# A minibinder against a DNA alkylation repair protein

Our starting design is an 80-residue minibinder with three helices and a long tail, set against a DNA alkylation repair protein from Undibacterium.

The target: MHPLIAQLDTALRPAADTQHAEKMSAYMQHQLHFLGIPTPARRALSIPFLRPYYRADFAEIQDIVLQLWGQHEREFHYCAIDLLGKARRYLPASALPFLLDLARQHAWWDSVDGLADVAGDLIRLQRQDQPQVLSQIEQAVQHPSFWIRRIAMLHQCGWRAETDSERLFRFALTLAPEQEFFIRKAIGWALRDYARHAPQEVAQFLHLHGTQLSALSRREAAKHLPVVI

The starting binder: SDAELVRKANNQLAQEVEKALEEYEKTGDLEGLIKSLVKAVKKYIKEVSKVSLSWYQQESLGAFDVDDPKATIKEALAGV

Predicted complex (target, then binder):
């Protein structure tokens, strides 16, 4: 067992709170188990122990993350995502398949979206030198798991001017026939995010193709646009 | 307002954590570090329990982390 696992367990356990754990579990529709530690407190307790590993070799980060992911309580999974996020500029392109495989385990929207953010940054930073990351995300939009398809839809969130709008709109149309709530929300959220940078481009997309989207996706995508039908 | 009280509590927690880390750098006392961090966290939790904001709304106001933006976690928790 990597020594960081025991260190984090020792640091977090004294702050566990049964009432907060129940509130967190209920909010996540009882899909997950919690110690009951809110994010600012979790980070105050964990970051001092995570910091030495921000630039560790990927093999060591991968070992740590897998052992944290094997823990019962969700706060350890959040620590793993925090480590991956802090290390993201130093992760190799081979980390992308690892992130996608991790996202399928203990999957719920909180971890999937956290990993989507890391994967998106990795792709954005490395797509020119390691173009296989683009091929991998193109495959992900057709993956049998809708959690992986959600990552594909969300991977450009926050990219602003760096967004490949052709890929964004094509993924939205590819996923548009799906009935899954988490996919419909992802389409709407990704389009809304890009609309903050390029509102006219999203408005034109919705004008031309909006009837192919669910009502939920259209309303979310247009939330900050001046005219919505 | 409740949002301002939570932001103040977050800032105070960040300051107490940095003080504990500076002391640890001088002493090397790991047990002392953990005790100081737990004390700071329990004080933080007590302060944020005074507001009427839900747990989820408090998460959206940001967290202690001088190295990472709070907005990313807010968006992930709001994704449902």
């Amino acid at each position: 067992m990597h020594p960081l696992i025991a260190q984090l367990d020792t640091a977090l356990r004294p702050a566990a709170d049964t009432q907060h754990a129940e509130k967190m579990s209920a909010y996540m529709q009882h899909q997950l188990h919690f110690l009951g530690i809110p994010t600012p407190a979790r980070r105050a307790l964990s970051i001092p122990f995570l910091r030495p590993y921000y630039r560790a070799d990927f093999a060591e980060i991968q070992d740590i993350v897998l052992q944290l992911w094997g823990q019962h309580e969700r706060e350890f999974h959040y620590c793993a995502i925090d480590l991956l996020g802090k290390a993201r500029r130093y992760l190799p392109a081979s980390a992308l398949p690892f992130l996608l495989d991790l996202a399928r385990q203990h999957a719920w929207w909180d971890s999937v979206d956290g990993l989507a953010d890391v994967a998106g940054d990795l792709i954005r930073l490395q797509r020119q030198d390691q173009p296989q990351v683009l091929s991998q995300i193109e495959q992900a939009v057709q993956h049998p798991s809708f959690w992986i398809r959600r990552i594909a839809m969300l991977h450009q969130c926050g990219w602003r001017a760096e967004t490949d709008s052709e890929r964004l709109f094509r993924f939205a149309l590819t996923l548009a026939p799906e009935q899954e709530f988490f996919i419909r929300k992802a389409i709407g959220w990704a389009l809304r995010d890009y609309a903050r940078h390029a509102p006219q481009e999203v408005a034109q997309f919705l004008h031309l193709h909006g009837t192919q989207l669910s009502a939920l996706s259209r309303r979310e995508a247009a939330k900050h646009l001046p005219v919505v039908i | 307002s409740d949002a301002e009280l939570v932001r103040k509590a977050n800032n105070q927690l960040a300051q107490e954590v940095e003080k504990a880390l500076e002391e640890y750098e001088k002493t090397g006392d790991l047990e002392g570090l953990i005790k100081s961090l737990v004390k700071a966290v329990k004080k933080y939790i007590k302060e944020v329990s005074k507001v009427s904001l839900s747990w989820y709304q408090q998460e959206s106001l940001g967290a202690f982390d001088v190295d990472d933006p709070k907005a990313t976690i807010k968006e992930a928790l709001a994704g449902v």

Binder helices 1 and 2 lie across a largely nonpolar stretch of the target, from Pro38 to Phe49. Helix 3 sets two aromatic rings against target Tyr27 and hydrogen-bonds to target Thr39, while the tail reaches target Lys86, Trp109 and Arg150.

Every structure and change in binding we discuss is computed, with no measurement to confirm it. Each variant mutates the best binder so far, the template, and is compared with it.

## The central helices and adjoining loop

We begin with p.Val41Ile/p.Trp55Phe. Val41, in helix 2, sits against target Ala41 and Leu45; Trp55, in helix 3, covers target Met24, Tyr27 and Met28. The predicted verdict is greatly reduced binding. No reliable arrangement of the complex emerges. Isoleucine may crowd a snug site, or phenylalanine may cover too little surface.

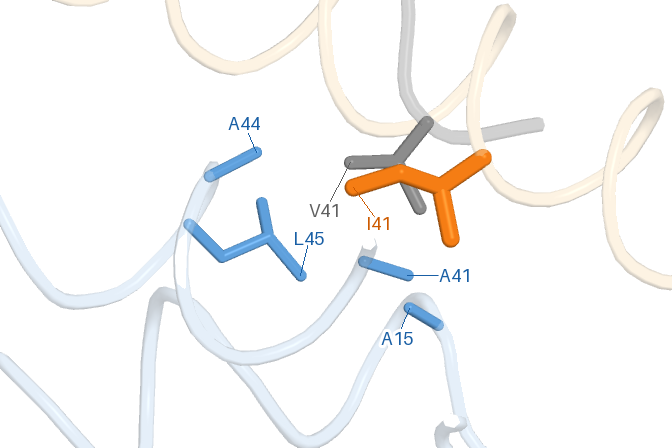
Here is p.Val41Ile near target Ala41 and Leu45, with the old side chain gray, the new one orange and target residues blue. The close-ups each come from a single predicted structure, whose polar contacts are dashed; the discussion ignores those that don't recur across predictions.

Next comes p.Ala63Gly/p.Lys70Tyr, both in the tail. Ala63 grazes target Thr39, Pro40 and Arg43, while Lys70 has no consistent partner. If the binder takes on this pair, its engagement is expected to be impaired. Tyr70 only brushes target Asp113 and Asp117, and Gly63 makes no lasting contact. The binder shifts, parting its Phe64 from target Ala44 and its Asp67 from target Lys86, which may explain the cost.

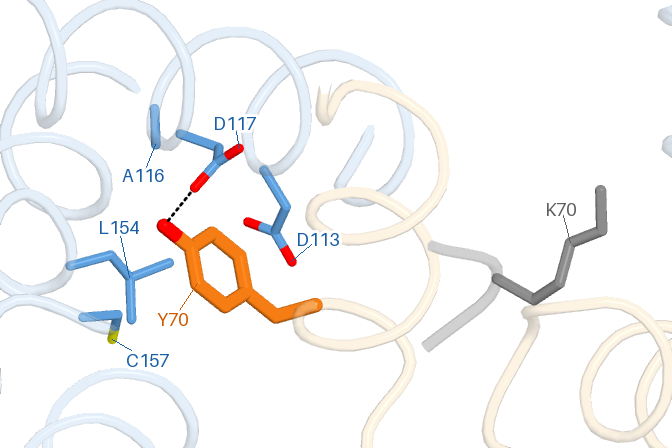
We see p.Lys70Tyr near target Asp113 and Asp117, with the old binder overlaid on the new pose.

In p.Glu59Arg/p.Glu75Ala, Glu59 of helix 3 hydrogen-bonds to both the backbone and side chain of target Thr39; the tail's Glu75 holds nothing steadily. The pair is predicted to impair binding severely. Neither replacement finds a partner, and helix 3 slides from target Met24 and Tyr27 toward His20 and Lys23. Arginine cannot accept hydrogen bonds as a carboxylate does, so I suspect a lost anchor.

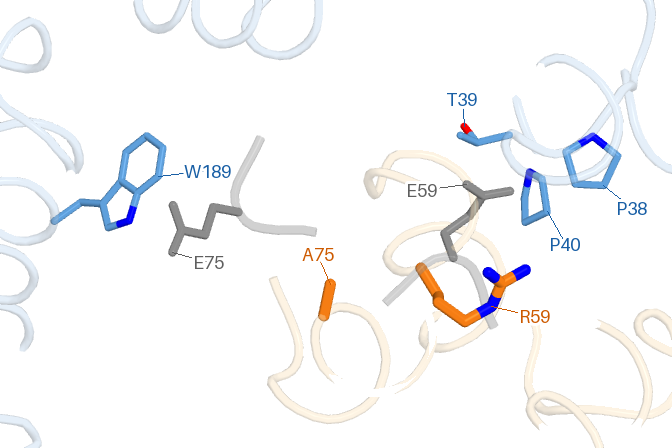
This shows p.Glu59Arg/p.Glu75Ala with target Pro38, Thr39, Pro40 and Trp189.

Now consider p.Gly62Ser, at a loop residue that skims target Pro40. Following this mutation, the binder is predicted to bind about as strongly as before. Serine skims the same proline, apparently fitting without adding much. We keep the template.

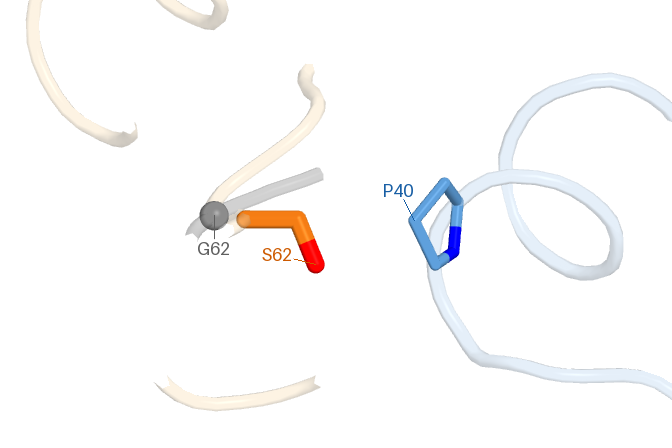
Here is p.Gly62Ser beside target Pro40.

## Aromatic contacts and helix 1

With p.Tyr56Leu/p.Val80Tyr, we change a helix 3 ring resting on target Tyr27 and the terminal valine, which meets target Trp109. This variant is expected to associate less readily than the template. The binder docks differently, with Leu56 on target Met24 and Tyr80 unengaged. Losing either original contact could be responsible.

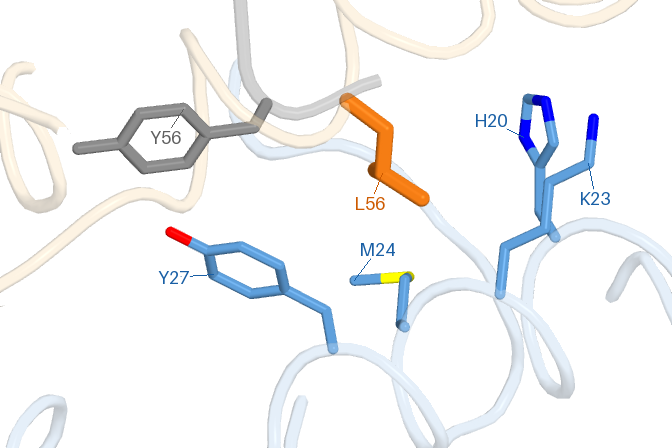
We see p.Tyr56Leu among target His20, Lys23, Met24 and Tyr27.

Take p.Leu13Asp/p.Glu59Tyr. Leu13, in helix 1, lies against target Pro40 and Ala44, and Glu59 is the partner of target Thr39. The variant's modelled engagement fades sharply. No dependable pose is found. Burying a charge against nonpolar residues is costly, and the Glu59 carboxylate is gone again; either could suffice.

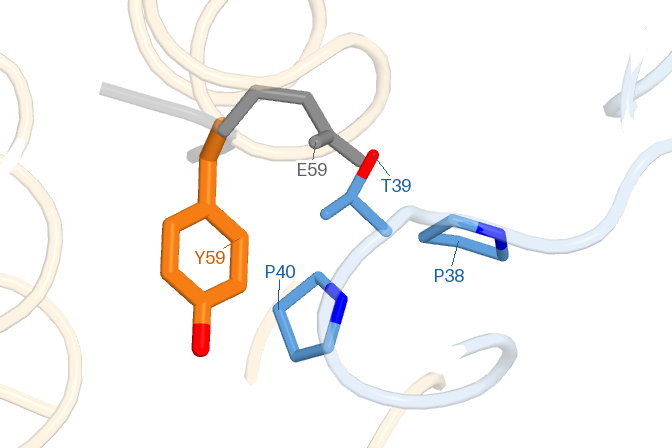
This shows p.Glu59Tyr with target Pro38, Thr39 and Pro40.

In p.Tyr44Phe/p.Glu75Thr, Tyr44 of helix 2 leans on target Pro40, while Glu75 is free. The computed verdict is reduced binding. The pose shifts, Phe44 meets target Pro40 and Ala41, and Thr75 stays free. The ring still packs, so these contacts do not explain the decline.

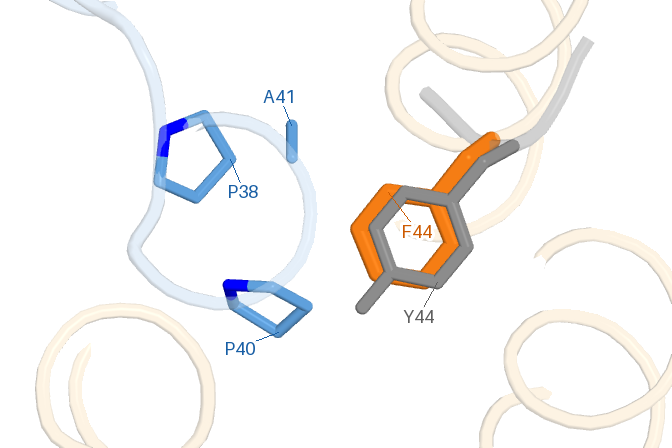
Here is p.Tyr44Phe by target Pro38, Pro40 and Ala41.

Then comes p.Leu21Val/p.Gly62Asn. Leu21, in helix 1, rests on target Pro48, and Gly62 lightly touches target Pro40. With these mutations, engagement is expected to weaken. Val21 merely grazes target Arg51, and Asn62 has no stable contact. Valine may be too short to reach Pro48, though asparagine could share the blame.

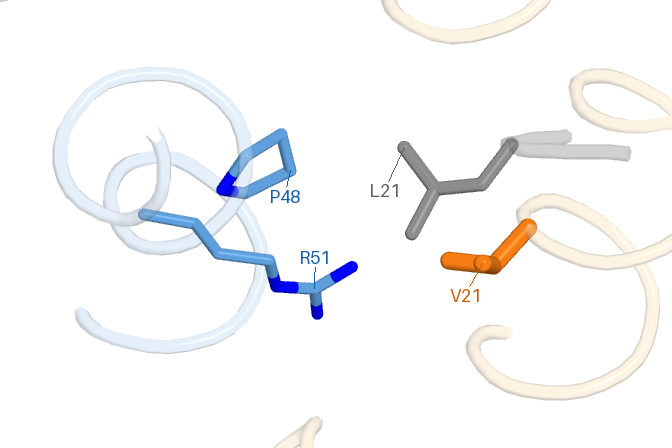
We see p.Leu21Val near target Pro48 and Arg51.

## The tail and the start of helix 2

Our template is still the starting design as we turn to p.Pro69Gly/p.Ala71Gly. Neither tail residue touches the target consistently. The pair is predicted to improve binding, and this variant becomes the template. Both glycines just brush target Trp189. As the pose shifts, binder Tyr44 gains target Ala41 and binder Ile45 gains target Asp17, although the Phe64 contact with target Ala44 and the Asp67 salt bridge to target Lys86 disappear. Perhaps a more flexible tail lets the helices settle.

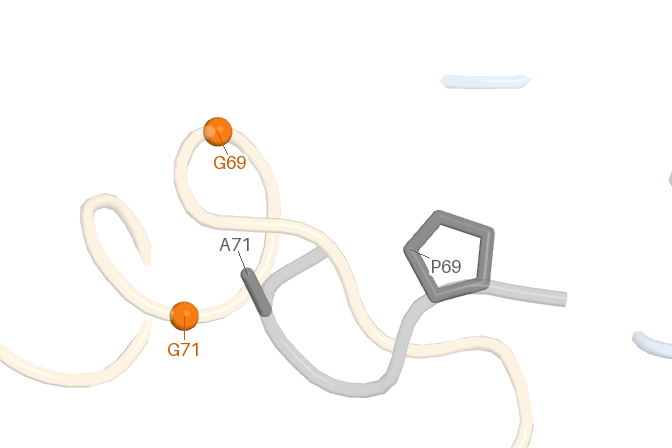
This shows p.Pro69Gly/p.Ala71Gly, with the old binder overlaid on the new pose and no target residue near enough to draw.

Consider p.Leu30Glu, where leucine at the start of helix 2 lies against target Phe49. Following this mutation, the binder is predicted to bind more strongly, so we carry it forward. Glu30 retains Phe49 and hydrogen-bonds to target Gln7. The binder shifts, bringing its Ile34, Leu37 and Leu77 onto target Ala11, Leu45 and Tyr27, respectively. Glutamate seems to suit this border, offering a nonpolar stem to the ring and a polar tip to the amide.

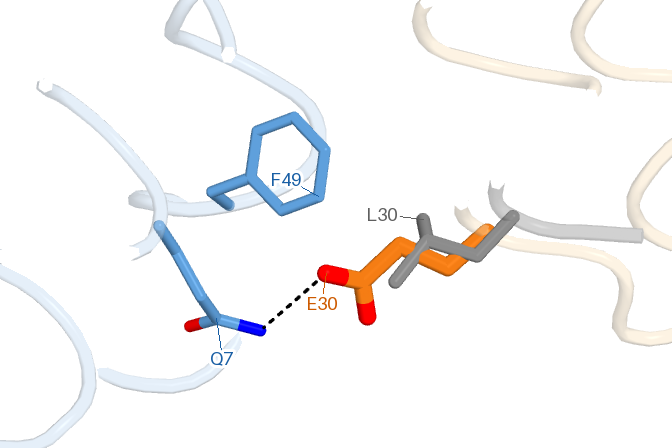
Here is p.Leu30Glu with target Gln7 and Phe49.

In p.Asp65Pro/p.Leu77Met, both in the tail, Asp65 currently grazes target Arg43, and Leu77 contacts target Tyr27 and Trp109. The variant is expected to associate about as readily as the template, which stays. Pro65 still grazes Arg43, while Met77 moves to target Pro40. Binder Ser60 and Leu61 gain contacts with target Pro38, Thr39 and Tyr27, but binder Trp55 leaves its patch. The gains and losses may cancel.

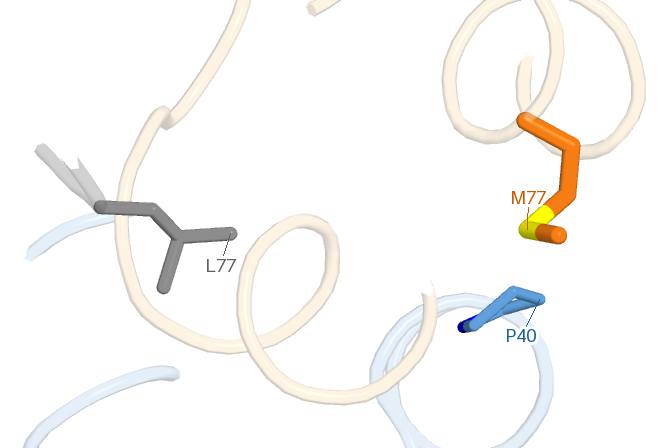
We see p.Leu77Met by target Pro40, with the old binder overlaid on the new pose.

Now take p.Leu33Lys/p.Glu75Gln. Leu33, in helix 2, skims target Pro48 and Phe49. In this template, Glu75 rests on target Trp189 and forms a salt bridge with target Arg196. The variant's predicted engagement falls steeply. Lys33 only grazes Pro48, Gln75 only grazes Trp189, and helix 2 loses its hydrogen bond to target Gln7 and packing on target Ala11 and Leu45. A charge beside the nonpolar patch may dislodge the helix, and neutral glutamine cannot preserve the salt bridge.

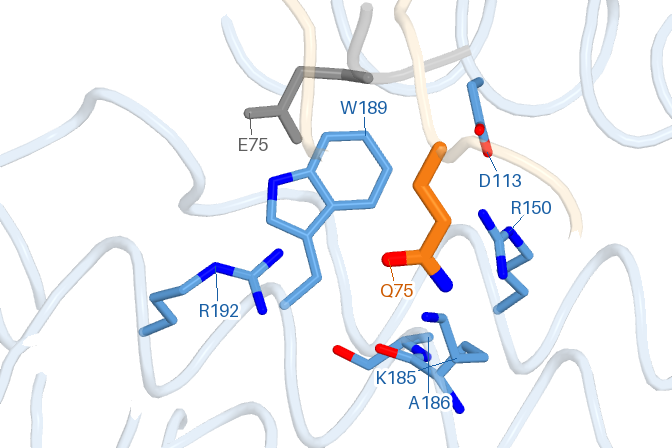
This shows p.Glu75Gln near target Lys185, Trp189 and Arg192, with the old binder overlaid on the new pose.

## Helix 2 and the surface around target Pro40

In p.Ile45Arg/p.Gly71Ala, Ile45 of helix 2 touches target Asp17 and Pro38, while Gly71, now without a steady partner, reverts to alanine. The predicted verdict is improved binding, giving us a new template. Arg45 keeps Pro38, forms a salt bridge with Asp17 and hydrogen-bonds to the backbone of target Ala15 and Gly36. Elsewhere some contacts are traded, and binder Phe64 gains target Pro40. Ala71 remains unengaged, so arginine's fit to this polar site is the likelier cause, though it is not tested alone.

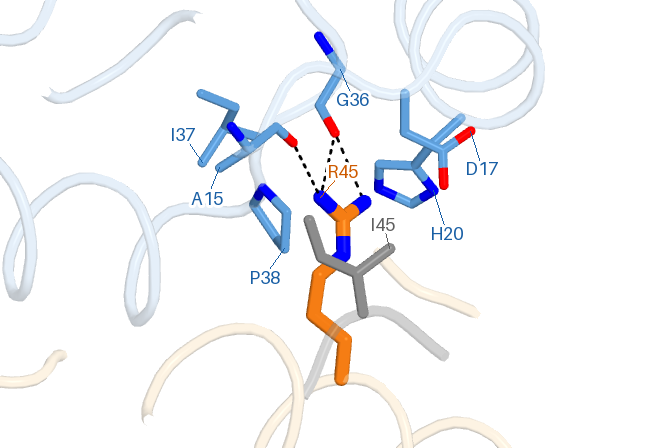
Here is p.Ile45Arg among target Ala15, Asp17, Gly36 and Pro38.

With p.Glu16Asp/p.Ala63Leu, we change a helix 1 glutamate lacking a partner and a loop alanine that brushes target Arg43. If the binder takes on both, its engagement is expected to be preserved. Asp16 stays free, and Leu63 reaches target Pro40, apparently adding little at an already well-covered proline. The template stands.

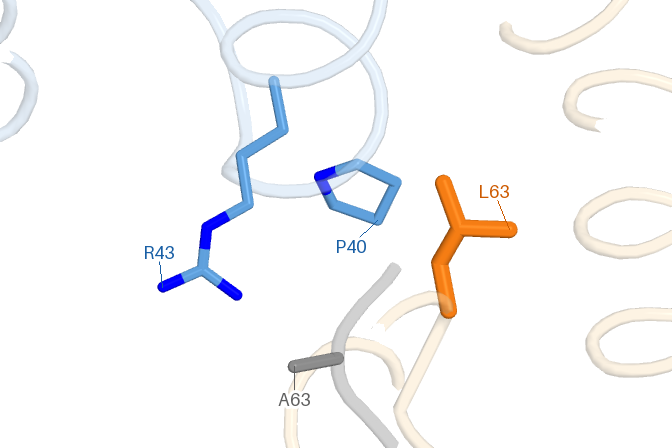
We see p.Ala63Leu beside target Pro40 and Arg43.

Consider p.Val17Gln/p.Phe64Tyr. Val17, in helix 1, meets target Ala44, and the loop's Phe64 covers target Pro40, Arg43 and Ala44. The pair is predicted to impair binding greatly. Gln17 stays on Ala44 and hydrogen-bonds to its backbone, but Tyr64 disengages, and the shifted binder loses packing on target Gln7, Pro38 and Phe49. Either added polar group may disturb this largely nonpolar site.

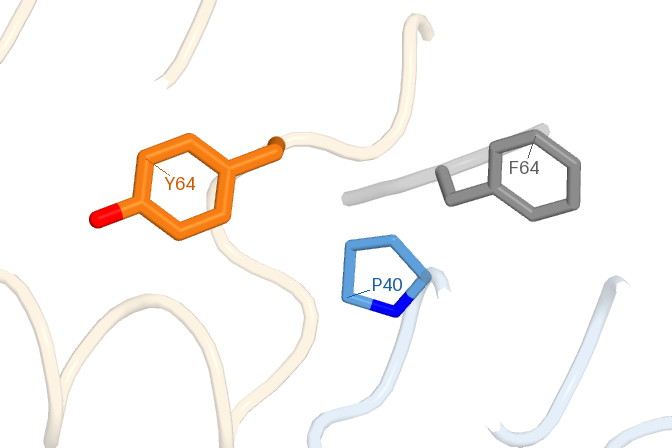
This shows p.Phe64Tyr near target Pro40, with the old binder overlaid on the new pose.

## The interface as a whole

The best design carries p.Leu30Glu/p.Ile45Arg/p.Pro69Gly. It has a confidently modelled interface and is predicted to bind far better than the start.

Its sequence: SDAELVRKANNQLAQEVEKALEEYEKTGDEEGLIKSLVKAVKKYRKEVSKVSLSWYQQESLGAFDVDDGKATIKEALAGV

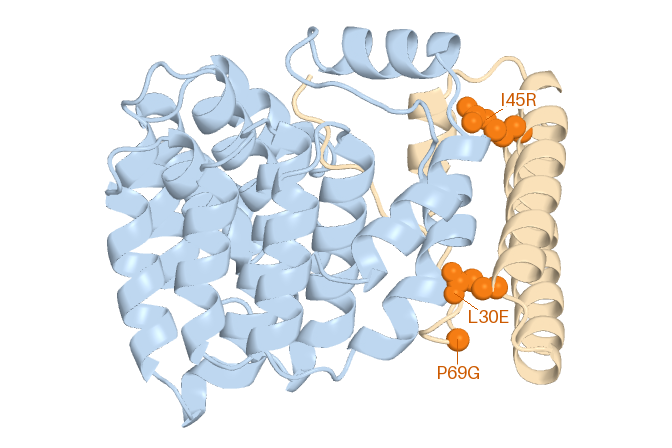
Here is the final complex, with the target pale blue, the binder pale orange and side chains differing from the start as orange spheres.

So what does this target want? The predictions favor a nonpolar core over target Pro40 to Phe49, supplied by binder Leu13, Val17, Leu21, Leu33, Ile34, Leu37, Val41 and Phe64, together with the ring of Tyr44. Binder Trp55 and Tyr56 provide aromatic cover around target Tyr27.

Around that core, they favor matched polar groups: binder Glu30 for target Gln7, Arg45 for target Asp17 and nearby backbone, and Glu59 for target Thr39. In the final model, binder Asp65 and Asp67 pair with target Lys86, and glycine at binder position 69 may give the tail useful freedom.

They argue against adding charged or polar groups to the core, shrinking its leucines or the helix 3 rings, and replacing Glu59. These warnings come from paired mutations, so the blame on any single residue remains an inference.